Editing a minibinder against an ArsR family regulator

The binder covers a mostly helical surface, along with neighbouring strands and loops, on an ArsR family transcriptional regulator from the Rhizobium/Agrobacterium group. All structures and binding outcomes here are computed; none was measured.

Target sequence: MRSAAENAVYFQQCGQLLNILSNAKRLQVVLTLANGEQSVTHLAHEVNMSQSALSQHLAKMREAGVVRTRRQGLVVYYRLVMPEFIGLLKEVVLYLEANSKKA

Starting binder: SEEEELAELSPEAYYVESAIRFLEKFLNGEDVSEEELADMLEDIEQDPFDEELQRALAEALAAGGGRSDPRAIARYLLAYFRRKRQ

Co-folded model of the target and the binder:
């Protein structure tokens, strides 16, 4: 059971996470990483961003704990910290696609 | 590599350094477009959790005549992030 003060911290942390995920480019990055970890170069091609723009988004996502890095040799790979959230996000995307076709 | 260097930084330093490199490339005419700059500005505007950065953006927009001078906005933000790095 959480106290009122602990609930306030929890909701602030949830809000910060949701704010990171509310950006369309970052959401696209999350859904692309759902298929496995990727280097910045490959990820930039997959989501059609410059590497500099992607690195900026990854920096915010890493700071928020959404992604983490893994080094293999001279290559840095990005991966999702909590892949369990992907199922929920995919349902949101599918719902929106179905509703846009109803227009 | 650039990403190798960024990955070794603390989380706060990582964000600041990546922002500096993004803005430098925009100003040098490299692989950052005006659309990508506009996306960054929108992202800052919509982040309720970084009030200091929102204030810096408001000042940058004033210096850039709203959004009519993207290069002036970028120069202001670059100076801001360079001060943060120190």

Each mutant is made from, and compared with, the best binder so far, called the incumbent. Edited residues are always the binder's.

1. Would aspartate in place of Glu8, alanine in place of Asn28 and proline in place of Glu51 strengthen the grip? Only Glu8 makes steady contact, a salt bridge to target Arg71. Result: Yes, predicted binding strengthens, and this mutant becomes the incumbent. The shorter Asp8 keeps the bridge and the others remain unengaged, so contacts leave the gain unexplained.

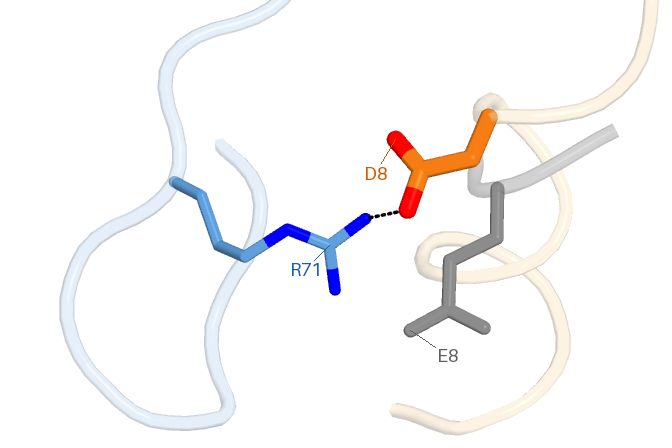
Aspartate (new, orange) in place of Glu8 (old, gray), with target Arg71 (blue). Each close-up shows one of several predicted models, with close polar atoms joined by dashes; the discussion ignores those that don't recur across predictions.

2. Are isoleucine in place of Pro11, histidine in place of Asp43 and methionine in place of Phe49 enhancing, neutral or detrimental? Pro11 touches target Glu63, Asp43 bonds to target Asn23, Arg26 and Lys60, and Phe49 lies against target Gln12, Gly15, Gln16 and Asn19. Result: Strongly detrimental in the prediction. No reliable complex emerges, perhaps because histidine cannot replace Asp43's salt bridges.

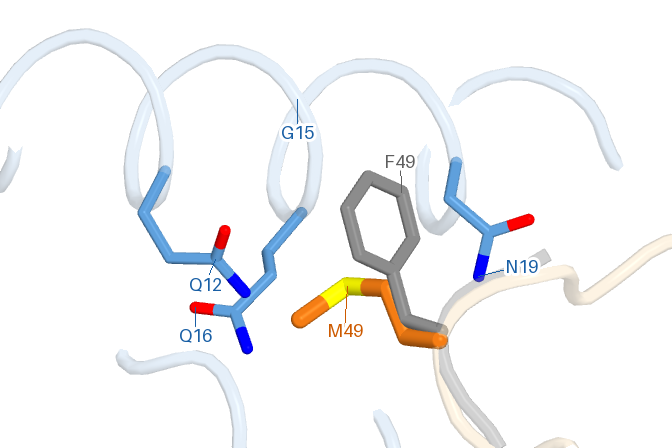
Methionine in place of Phe49, overlaid on the earlier pose, with target Gln12, Gly15, Gln16 and Asn19.

3. Do tryptophan in place of Glu4, aspartate in place of Ala7 and threonine in place of Phe49 tighten or loosen the complex? Glu4 grazes target Val76, Ala7 makes a backbone hydrogen bond with target Arg62, and Phe49 covers the target's Gly15 patch. Result: Neither; modelled binding is similar, and the incumbent stays. Asp7 forms salt bridges with target Arg62 and Arg71 and Trp4 meets target Leu74, possibly offsetting Thr49's lost contact.

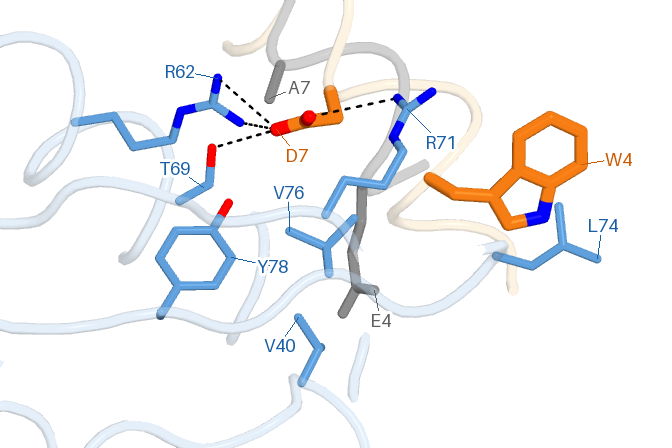
Tryptophan in place of Glu4 and aspartate in place of Ala7, with target Arg62, Thr69, Arg71 and Leu74.

4. Does lysine in place of Tyr15, which rests on target Ala59 and Lys60 from the binder's second helix, sacrifice binding strength? Result: No, predicted strength improves, giving a new incumbent. Lys15 retains target Ala59 and bridges to target Glu63, while binder Tyr14 gains a hydrogen bond to target Ser55. Pairing opposite charges probably explains the benefit.

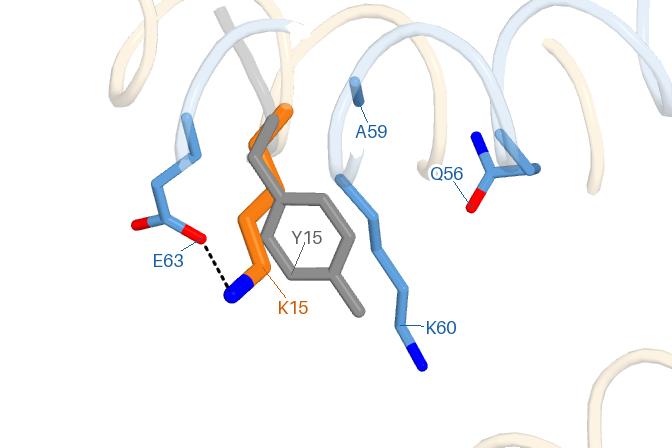
Lysine in place of Tyr15, with target Ala59, Lys60 and Glu63.

5. Do valine in place of Lys15, threonine in place of Asp43 and histidine in place of Phe49 bring stronger binding? Their target partners include Glu63, Arg26 and Gly15, respectively. Result: No, predicted binding weakens greatly. The binder cannot be placed reliably, plausibly because salt bridges disappear from separate patches.

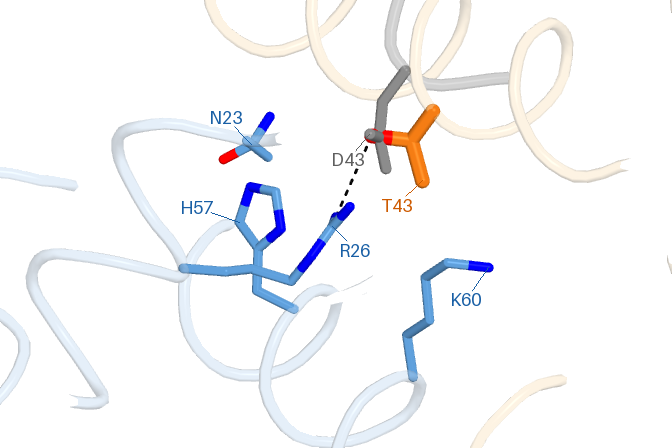
Threonine in place of Asp43, with target Asn23, Arg26 and Lys60.

6. Would asparagine in place of Met40, glycine in place of Ser68 and valine in place of Ile73 strengthen the grip? Met40 brushes target Gln56; the others lack steady contact. Result: No, predicted binding stays roughly level, and the edits are dropped. Asn40 touches target Gln56 just as lightly.

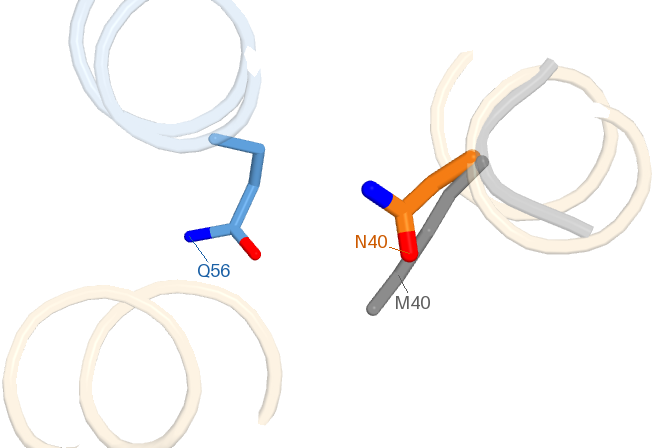
Asparagine in place of Met40, with target Gln56.

7. Are alanine in place of Glu4, asparagine in place of Met40 and glycine in place of Ser68 enhancing, neutral or detrimental? Glu4, in the first helix, contacts target Arg71, Leu74 and Val75. Result: Enhancing in the model, and all are kept. Ala4 retains target Leu74, while binder Ser1 gains a hydrogen bond to that leucine's backbone. Alanine may help, but this mutant also differs from the previous one in retaining Ile73.

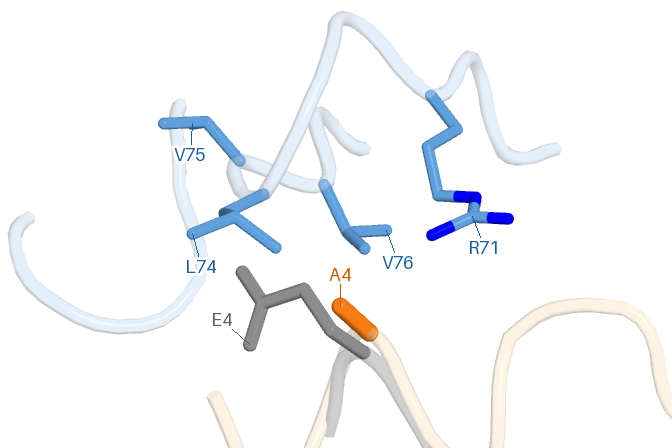
Alanine in place of Glu4, with target Arg71, Leu74 and Val75.

8. Do glutamate in place of Ala7, tryptophan in place of Asp8 and aspartate in place of Phe49 tighten or loosen the complex? Their target partners include Arg62, Arg71 and Gly15, respectively. Result: The modelled complex loosens greatly. Glu7 gains a hydrogen bond to target Thr69, but Trp8 loses the salt bridge and Asp49 only skims target Gln16; the losses probably dominate.

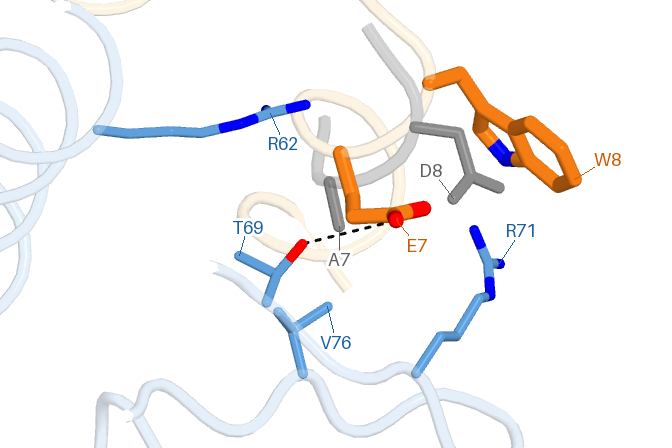
Glutamate in place of Ala7 and tryptophan in place of Asp8, with target Arg62, Thr69 and Arg71.

9. Do isoleucine in place of both Ala19 and Phe22, and lysine in place of Asp43, sacrifice strength? Ala19 grazes target Gln56, Phe22 covers target Ser52, Ala53 and Gln56, and Asp43 bridges target Arg26 and Lys60. Result: Yes, much predicted strength is lost. No convincing arrangement appears; Lys43 may repel those positive partners.

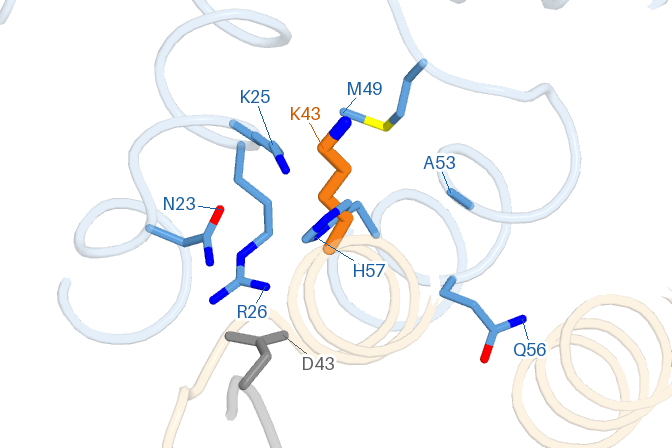
Lysine in place of Asp43, overlaid on the earlier pose, with target Asn23, Lys25 and Arg26.

10. Do tryptophan in place of Lys15, glutamine in place of Asp31 and leucine in place of Asp47 bring stronger binding? Lys15 pairs with target Glu63, Asp31 brushes target Ser50, and Asp47 bonds to target Asn19 and Lys60. Result: No, predicted binding weakens sharply. Trp15 and Leu47 still touch the target, and Gln31 makes a backbone hydrogen bond with target Ser50, but these apparently cannot replace the salt bridges.

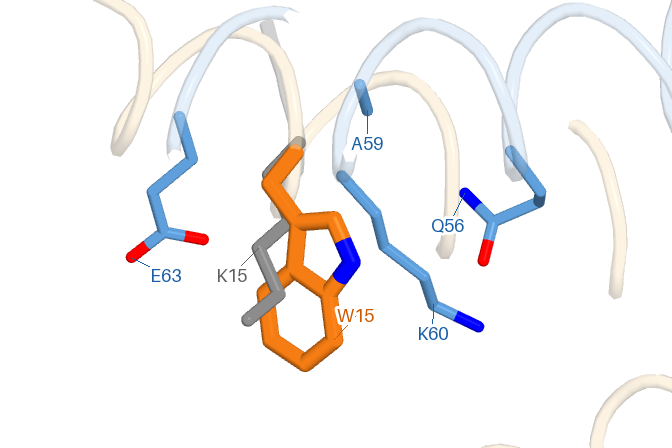
Tryptophan in place of Lys15, with target Ala59, Lys60 and Glu63.

11. Would glutamine in place of Ala4, methionine in place of Ser10 and isoleucine in place of Asn40 strengthen the grip? Ala4 rests on target Leu74; the others graze target Arg62 and Gln56, respectively. Result: No, the predicted grip is far weaker. No dependable complex forms, which these modest contacts do not explain.

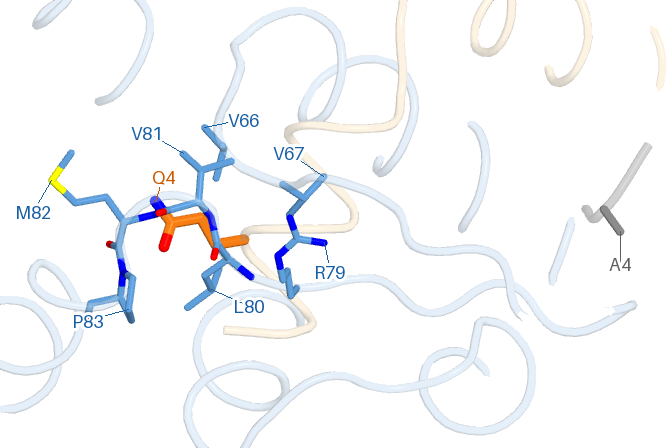
Glutamine in place of Ala4, overlaid on the earlier pose, with target Val66, Val67 and Arg79 through Pro83.

12. Are leucine in place of Pro11, methionine in place of Lys15 and alanine in place of Glu36 enhancing, neutral or detrimental? Pro11 and Lys15 meet target Glu63, while Glu36 hydrogen-bonds to target Ser50. Result: Severely detrimental in the model. The binder's placement becomes uncertain, possibly because nonpolar side chains cannot supply the lost polar bonds.

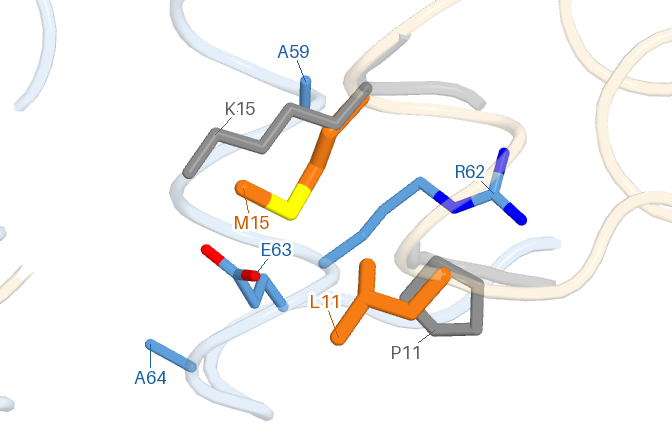
Leucine in place of Pro11 and methionine in place of Lys15, overlaid on the earlier pose, with target Ala59, Arg62 and Glu63.

13. Does glutamine in place of Asp47 tighten or loosen the complex? This loop aspartate hydrogen-bonds to target Asn19 and bridges to target Lys60. Result: The modelled complex loosens greatly. Gln47 only brushes target Asn19, Ile20 and Lys60. This lone edit suggests that polarity is insufficient and a short, negative side chain matters.

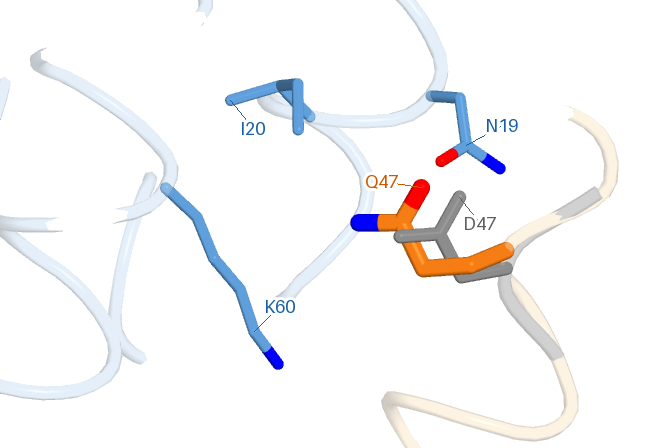
Glutamine in place of Asp47, with target Asn19, Ile20 and Lys60.

14. Do glutamate in place of Ala4, phenylalanine in place of Tyr14 and aspartate in place of Glu36 sacrifice strength? Their target partners include Leu74, Ser55 and Ser50, respectively. Result: Yes, predicted strength falls. Glu4 regains a backbone bond with target Arg71, but Phe14 lacks the hydroxyl for target Ser55, and the shorter Asp36 scarcely reaches target Ser50. Those missing hydrogen bonds may be responsible.

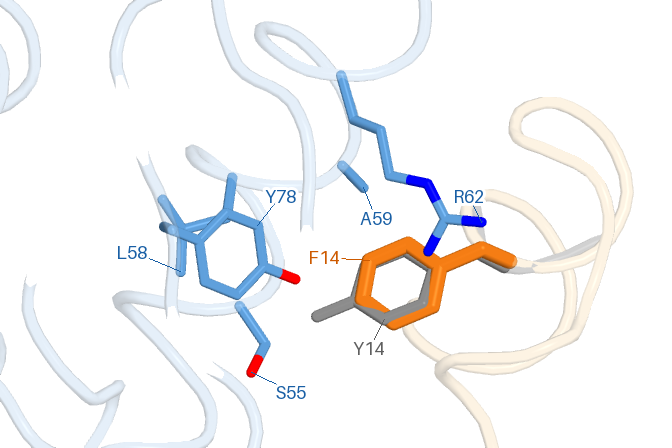
Phenylalanine in place of Tyr14, with target Ser55, Ala59 and Arg62.

15. Do glutamate in place of Ala4 and tyrosine in place of both Lys15 and Phe49 bring stronger binding? Their target partners include Leu74, Glu63 and Gly15, respectively. Result: No, predicted binding weakens drastically, leaving no trustworthy arrangement. Earlier designs docked with Glu4 and Tyr15, which casts suspicion on Tyr49 without isolating it.

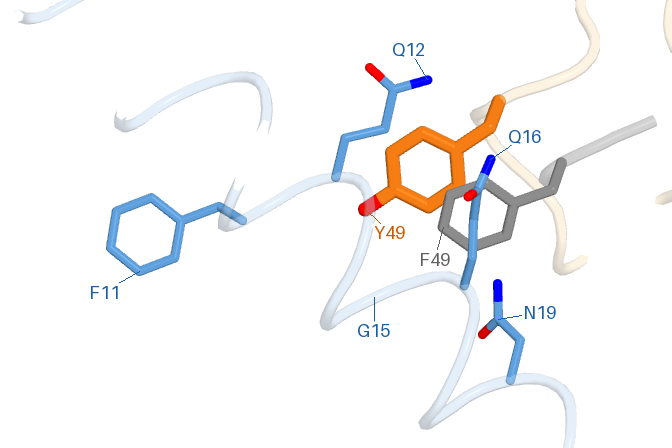
Tyrosine in place of Phe49, with target Gly15, Gln16 and Asn19.

16. Would histidine in place of Lys15, which contacts target Ala59 and Glu63, strengthen the grip? Result: No, the predicted grip weakens greatly, and the binder finds no reliable position. Shorter and mostly uncharged, histidine probably cannot sustain the salt bridge, though tyrosine docked without it, so that explanation is partial.

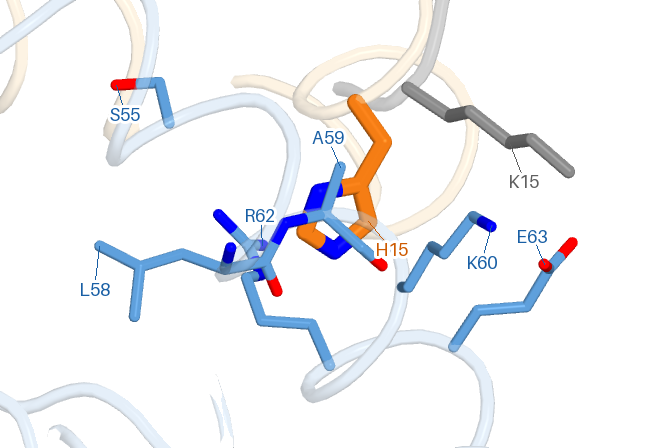
Histidine in place of Lys15, overlaid on the earlier pose, with target Ala59, Lys60 and Glu63.

17. Are phenylalanine in place of Tyr14, alanine in place of Lys25 and aspartate in place of Phe49 enhancing, neutral or detrimental? Tyr14 bonds to target Ser55, Lys25 skims target Ser52, and Phe49 covers the target's Gly15 patch. Result: Detrimental in the prediction. Asp49 hydrogen-bonds to target Asn19 but leaves target Gly15, while Phe14 and binder Glu3 lose hydrogen bonds to target Ser55, probably a net cost.

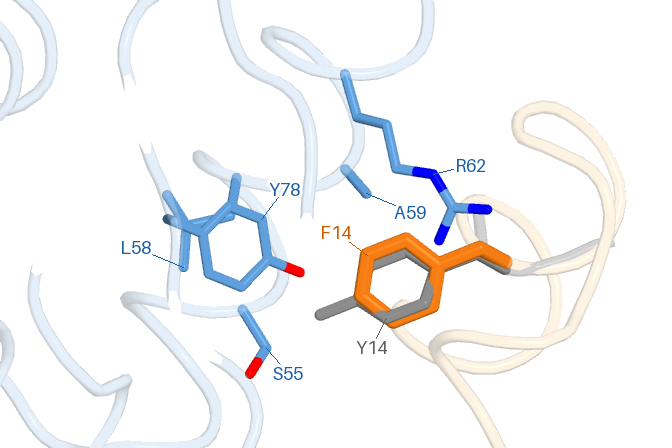
Phenylalanine in place of Tyr14, with target Ser55, Ala59, Arg62 and Tyr78.

The best design is mutant 7, predicted to bind far better than the start. It carries Ala4, Asp8, Lys15, Ala28, Asn40, Pro51 and Gly68.

Final binder: SEEAELADLSPEAYKVESAIRFLEKFLAGEDVSEEELADNLEDIEQDPFDPELQRALAEALAAGGGRGDPRAIARYLLAYFRRKRQ

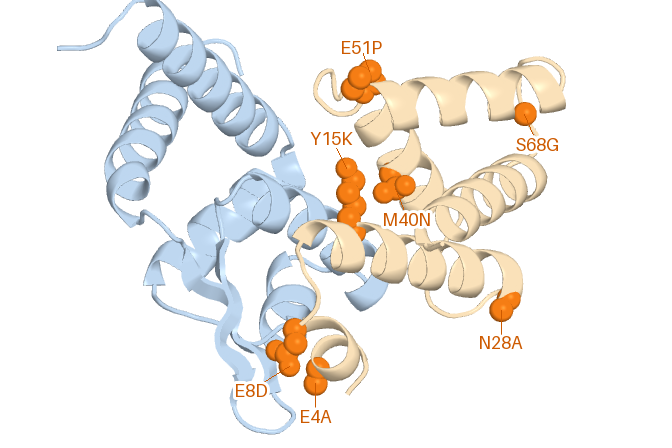
The final complex, target pale blue and binder pale orange, with side chains that differ from the start as orange spheres.

The predictions favor a binder that complements this target's charges. Single edits support lysine at binder position 15, facing target Glu63, and aspartate at 47, facing target Asn19 and Lys60. Combined edits suggest keeping aspartate at 43 for target Arg26 and Lys60, and an acid at 8 for target Arg71.

More tentatively, they favor the binder's small Ala4, Tyr14's hydroxyl, Glu36's reach, and the rings of Phe22 and Phe49 against target helices, although one mutant with new contacts elsewhere tolerates losing Phe49. They disfavor trading salt bridges for uncharged side chains, or placing positive charge beside target Arg26 and Lys60.